# Reading a minibinder's interface with a Rieske domain

The surface this binder covers is made mostly of loops, with a short stretch of strand, and offers a mix of aromatic, aliphatic and charged side chains. It belongs to a Rieske (2Fe-2S) iron-sulfur domain protein from Methanosarcinales. The binder is a helical miniprotein of 94 residues.

Target sequence: MDIKGVQVISAGSWVYVMDEKDLKEESPVSVSVNRTSIMLVKKSGKIYAVSNKCAHMECPLSRGTLDGYTIKCPCHDWIFDIRTGEFLVAKEIKIPVFRCMVSNQKIMIDMEGVKL

Starting binder sequence: GPSREKLEEFERLIREFARAVRIYREMREHFTPEERRKVRLVKRNARVLRDEYRRGRRAGRLSSAELDMLIRQERALLRSLRRAIRKVRRRAAQ

All structures and outcomes here are predictions from a model, untested by experiment. Substitutions are always in the binder, and each variant is made from, and compared with, the best design so far.

## Helices 2 and 3

Problem: The starting design has no reliable placement on the target, so its residues have no known partners. What happens when L41K/L49Q makes two leucines on helix 2 polar?

Solution: Predicted binding is reduced, and the starting design stays. The variant cannot be placed reliably either, so contacts offer no explanation.

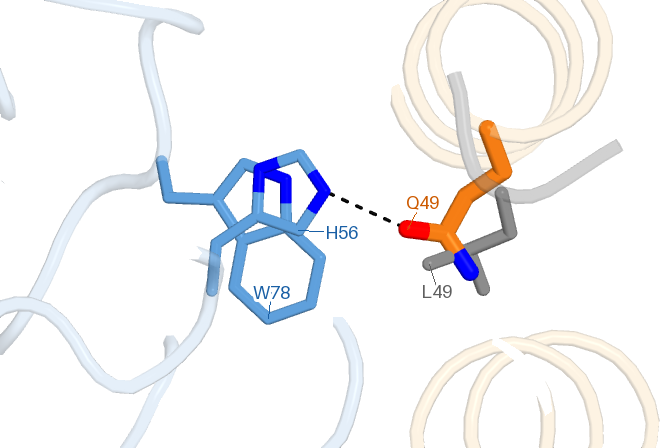
L49Q is shown with target H56 and W78, with the old side chain gray, the new one orange and target residues blue. The close-ups each come from a single predicted structure, whose polar contacts are dashed; the description keeps to bonds found in a majority of the models.

Problem: N45M on helix 2 and A76I on helix 3 add hydrophobic bulk at two positions with no established contacts. How does the pair fare?

Solution: It is computed to be unfavorable. The binder's position remains uncertain, so extra nonpolar surface at these sites is not enough to define an interface.

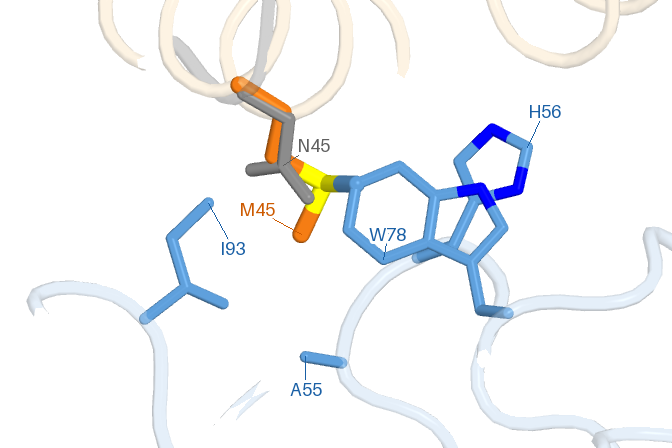
N45M is shown with target A55, H56, W78 and I93, with the old binder laid onto the new pose.

Problem: R44W/L77E trades a positive charge on helix 2 for an aromatic ring, and a leucine on helix 3 for an acid. Neither old residue has a known partner. What follows?

Solution: The variant is a poorer predicted binder. It too lacks a dependable pose, leaving the cause unclear.

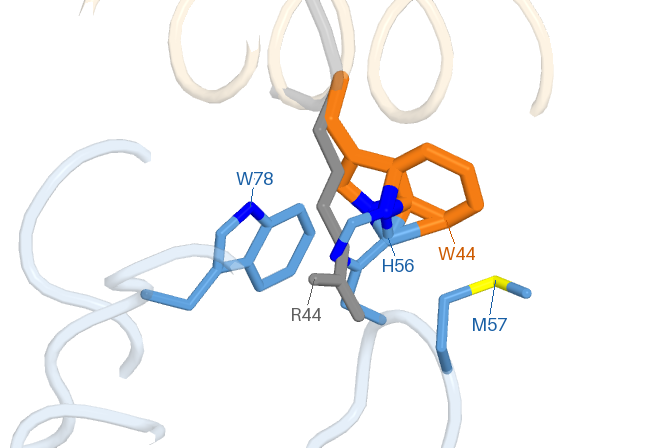
R44W is shown with target H56, M57 and W78, with the old binder laid onto the new pose.

Problem: In the same unplaced design, V48A shortens a side chain on helix 2 and M69H puts a polar ring on helix 3. Which way does the prediction move?

Solution: The modelled interaction gets weaker. No trustworthy contacts emerge to account for it.

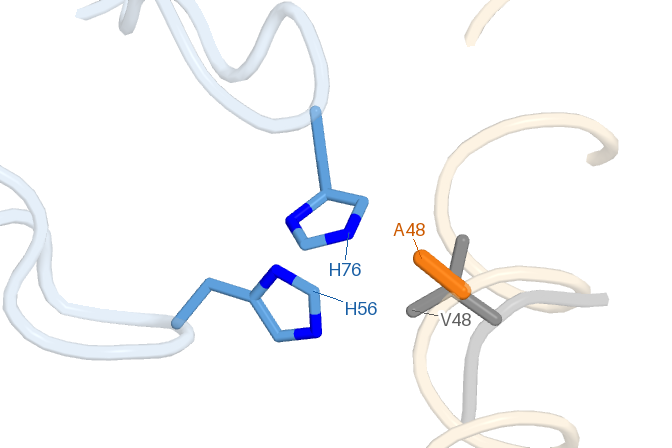
V48A is shown with target H56 and H76.

Problem: V42E/R79G adds an acid to helix 2 and removes an arginine from helix 3, again where partners are unknown. What is the effect?

Solution: The pair is expected to reduce affinity, and the pose stays unresolved. Glycine tends to destabilize helices, though its part cannot be separated from that of the glutamate.

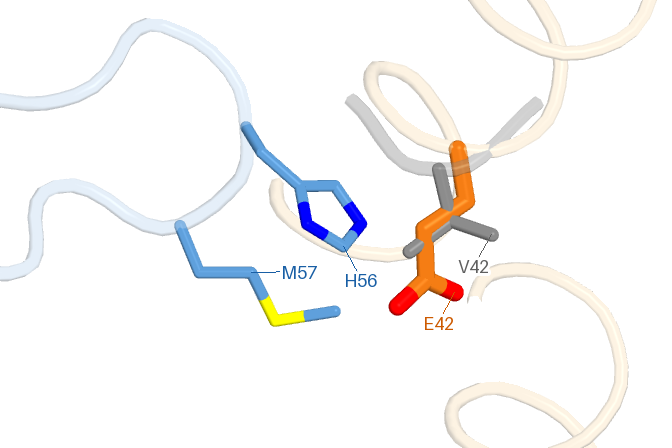
V42E is shown with target H56 and M57, with the old binder laid onto the new pose.

Problem: R12Q removes a charge from helix 1, and N45H replaces an amide with an imidazole ring on helix 2. Neither old residue has a defined contact. How does R12Q/N45H compare with the start?

Solution: Predicted binding is greatly improved, and both substitutions are carried forward. The binder now takes a well-defined position, with its H45 against target W78 and F87, while Q12 makes no lasting contact with the target. A flat ring plausibly suits that aromatic pair, but this variant alone cannot divide the credit.

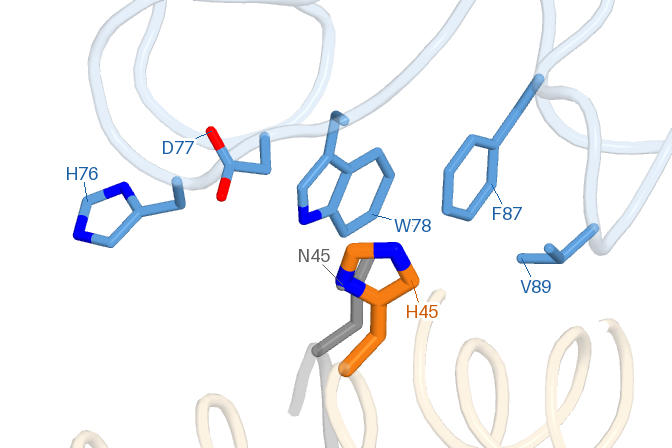
N45H is shown with target H76, D77, W78, F87 and V89.

## Around the target's strand and its flanking loops

Problem: Binder R44, on helix 2, only grazes target D77. What does R44I do?

Solution: The modelled interaction gets much weaker, and the binder loses its defined position. A long, positive side chain may complement the aspartate even with little direct contact, which a short hydrocarbon branch cannot do.

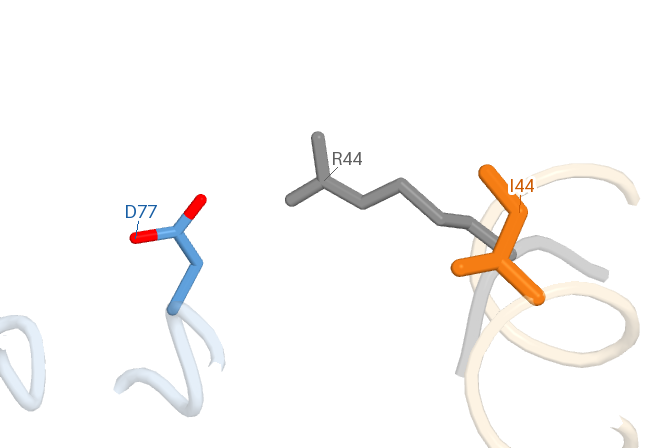
R44I is shown with target D77.

Problem: Binder R44 brushes target D77, and R79 on helix 3 brushes target E92. What is the result of R44Y/R79P?

Solution: This is a far poorer predicted binder, with no reliable pose. Both substitutions remove a positive charge near a target acid, and proline probably disrupts helix 3 as well. Either could be responsible.

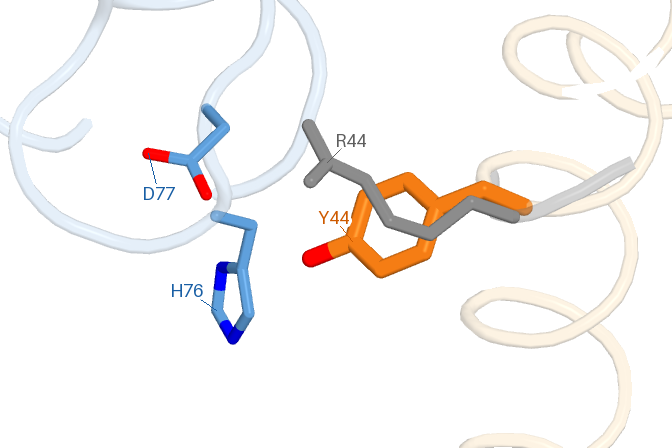
R44Y is shown with target H76 and D77.

Problem: Binder V42 rests on target V89, and binder A76 on target I93. How does the modest enlargement in V42I/A76T play out?

Solution: It is computed to be strongly unfavorable, and the placement becomes uncertain. These sites may have little spare room, and threonine suits a helix less well than alanine does. The two effects are not separated.

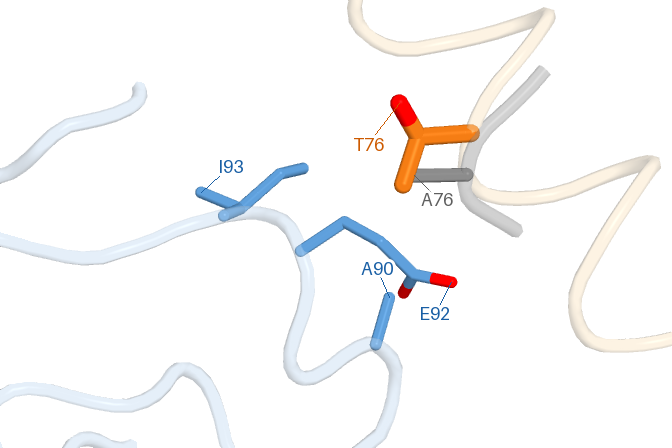
A76T is shown with target A90, E92 and I93.

Problem: Binder H45 lies against target W78 and F87. What happens with H45Q, which stays polar but has no ring?

Solution: Predicted binding is reduced, so histidine stays. Q45 touches W78 and forms a hydrogen bond to it, but no longer reaches F87. Binder K38 also loses its packing against target V89, and binder S80 against target A90. The ring seems to seat the binder better than an amide does, even one that gains a hydrogen bond.

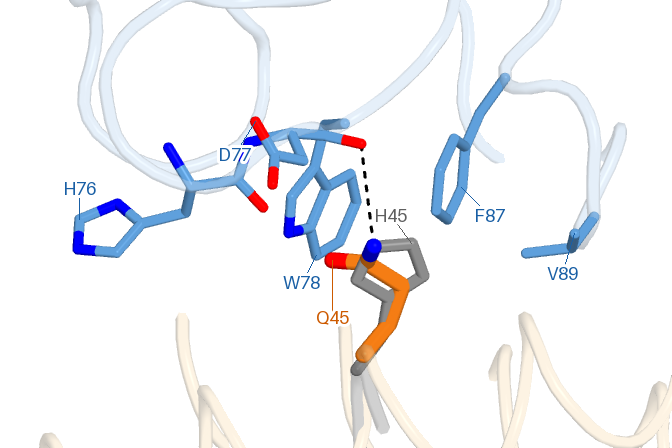
H45Q is shown with target H76, D77, W78, F87 and V89.

Problem: On helix 2, L49 makes marginal contact with target H56, while E52 forms a hydrogen bond to it. What does L49T/E52L bring?

Solution: The variant is expected to reduce affinity sharply, and it has no dependable pose. Leucine cannot replace the glutamate's hydrogen bond, which is a likely cause, although L49T may contribute.

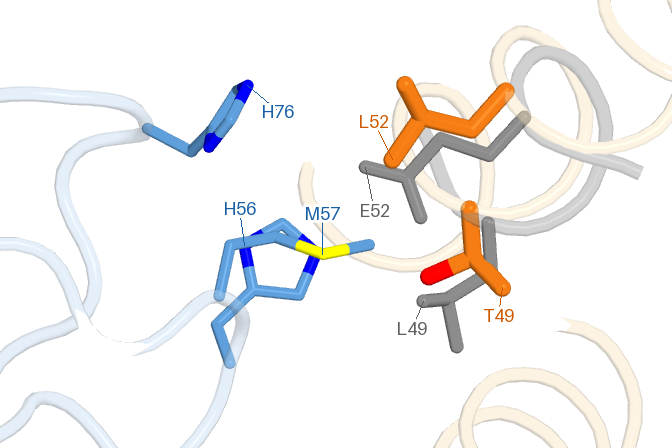
E52L and L49T are shown with target H56, M57 and H76.

## Along the helices facing the target's loops

Problem: Binder L41 packs against target V89, and R72 on helix 3 has no consistent partner on the target. How does L41Q/R72F fare?

Solution: The modelled interaction gets stronger, and this becomes the best design so far. Q41 keeps the V89 contact, F72 settles against target I93, and binder H45 now touches V89 too. Binder R83 also comes near target K91, a potentially repulsive pairing. The new hydrophobic contact of F72 is a plausible source of the gain, but neither substitution is tried alone.

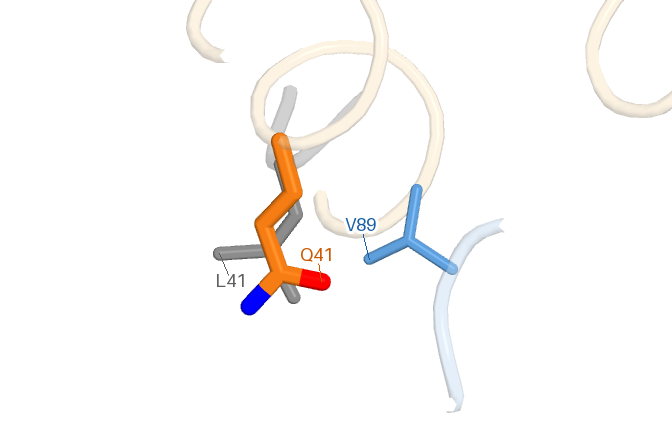
L41Q is shown with target V89.

Problem: V42K/A76R places long, positive side chains where binder V42 meets target V89 and binder A76 meets target I93. What is the outcome?

Solution: Predicted binding is greatly reduced, and the pose is no longer reliable. Bulky charges probably fit poorly against these nonpolar partners. Together with V42I/A76T, this suggests that at least one of the two sites needs to stay compact.

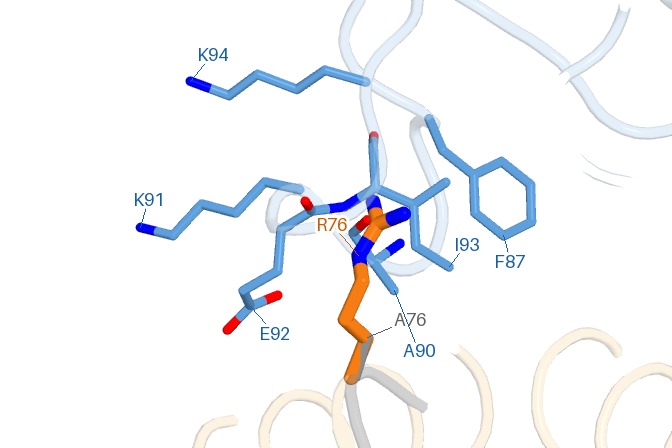
A76R is shown with target F87, A90, K91, E92, I93 and K94, with the variant laid onto the earlier design's pose.

Problem: Binder K38, on helix 2, leans on target V89. What does the shorter, uncharged side chain of K38I do?

Solution: The substitution is computed to be favorable and is kept. I38 only skims V89, and binder H45 loses its contact with that residue, so added packing does not explain the gain. Binder R83 is no longer close to target K91, and relief of that repulsion may help.

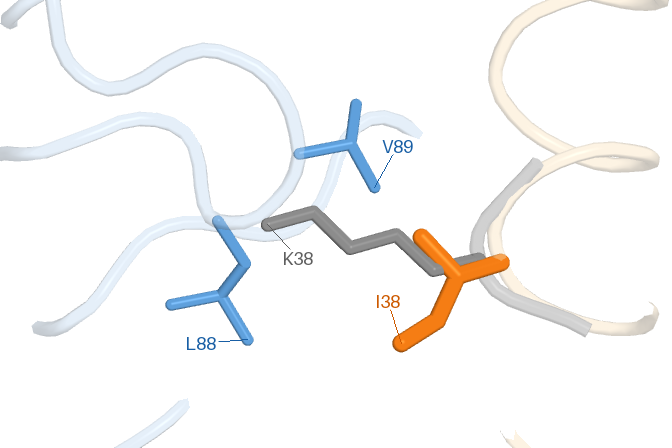
K38I is shown with target L88 and V89.

Problem: Binder E52 lies against target H56 and forms a hydrogen bond to it. Binder S80, on helix 3, bonds to the backbone of target V89 and touches A90. What follows from E52W/S80Y?

Solution: The result is a much poorer predicted binder that cannot be placed with confidence. Large rings probably crowd these sites and fail to reproduce the hydrogen bonds. Their separate costs are unknown, though both variants that replace E52 fare badly.

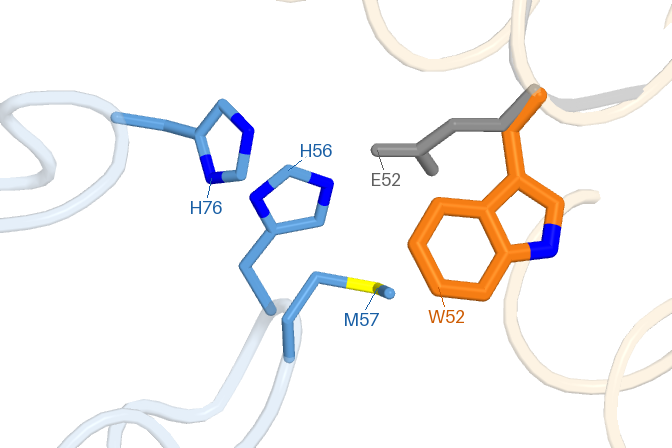
E52W is shown with target H56, M57 and H76.

Problem: Binder M69, on helix 3, has only a glancing contact with target A55. How does M69K compare?

Solution: It is expected to enhance affinity and is carried forward. K69 forms a hydrogen bond to the backbone of target H56. Lysine's long, flexible chain can bring an amino group to a backbone carbonyl, which likely explains its advantage over methionine.

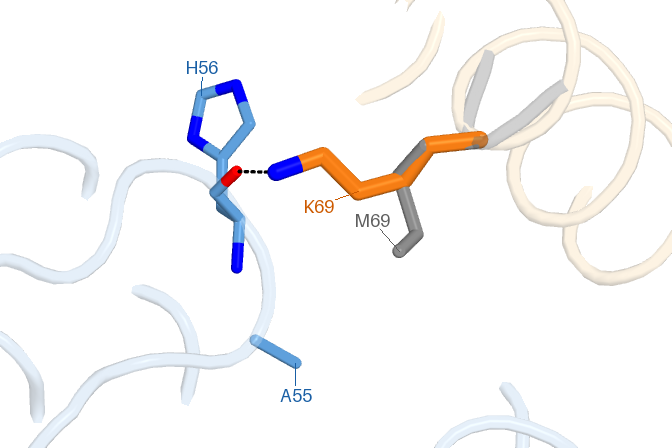
M69K is shown with target A55 and H56.

## The interface as a whole

The best design overall carries R12Q/K38I/L41Q/N45H/M69K/R72F. It is a far better predicted binder than the start, and its interface is modelled with confidence.

Final binder sequence: GPSREKLEEFEQLIREFARAVRIYREMREHFTPEERRIVRQVKRHARVLRDEYRRGRRAGRLSSAELDKLIFQERALLRSLRRAIRKVRRRAAQ

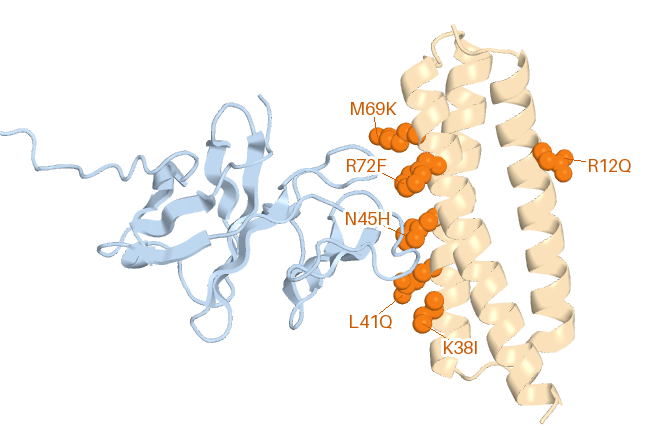
The final complex has the target in pale blue, the binder in pale orange and the side chains that differ from the start as orange spheres.

The predictions favor a binder that lays helices 2 and 3 across the target's aromatic and aliphatic residues. At binder position 45 they favor histidine over glutamine, with its ring against target W78 and F87. Binder Q41 and V42 cover target V89, and V48 meets target H76. On helix 3, the large F72 and the small A76 pack against target E92 and I93. Nearer the start of helix 2, isoleucine is preferred to lysine at position 38, despite making little contact.

Polar side chains complete the modelled interface. Binder R44 forms a salt bridge with target D77, and R83 with target E92. Binder E52 forms a hydrogen bond to target H56, while K69, Q73 and S80 bond to the backbones of target H56, A55 and V89, respectively. Q73 also packs against target W78 and I93. Of these positions, single substitutions support only the arginine at 44 and the lysine at 69; the others rest on paired substitutions or on the modelled structure alone.

The predictions disfavor giving up the positive charge at binder position 44 or the ring at 45. With less certainty, because the substitutions come in pairs, they also argue against larger or charged residues at 42 and 76, hydrophobic replacements for E52, a bulky ring at 80, and proline or glycine at 79 within helix 3.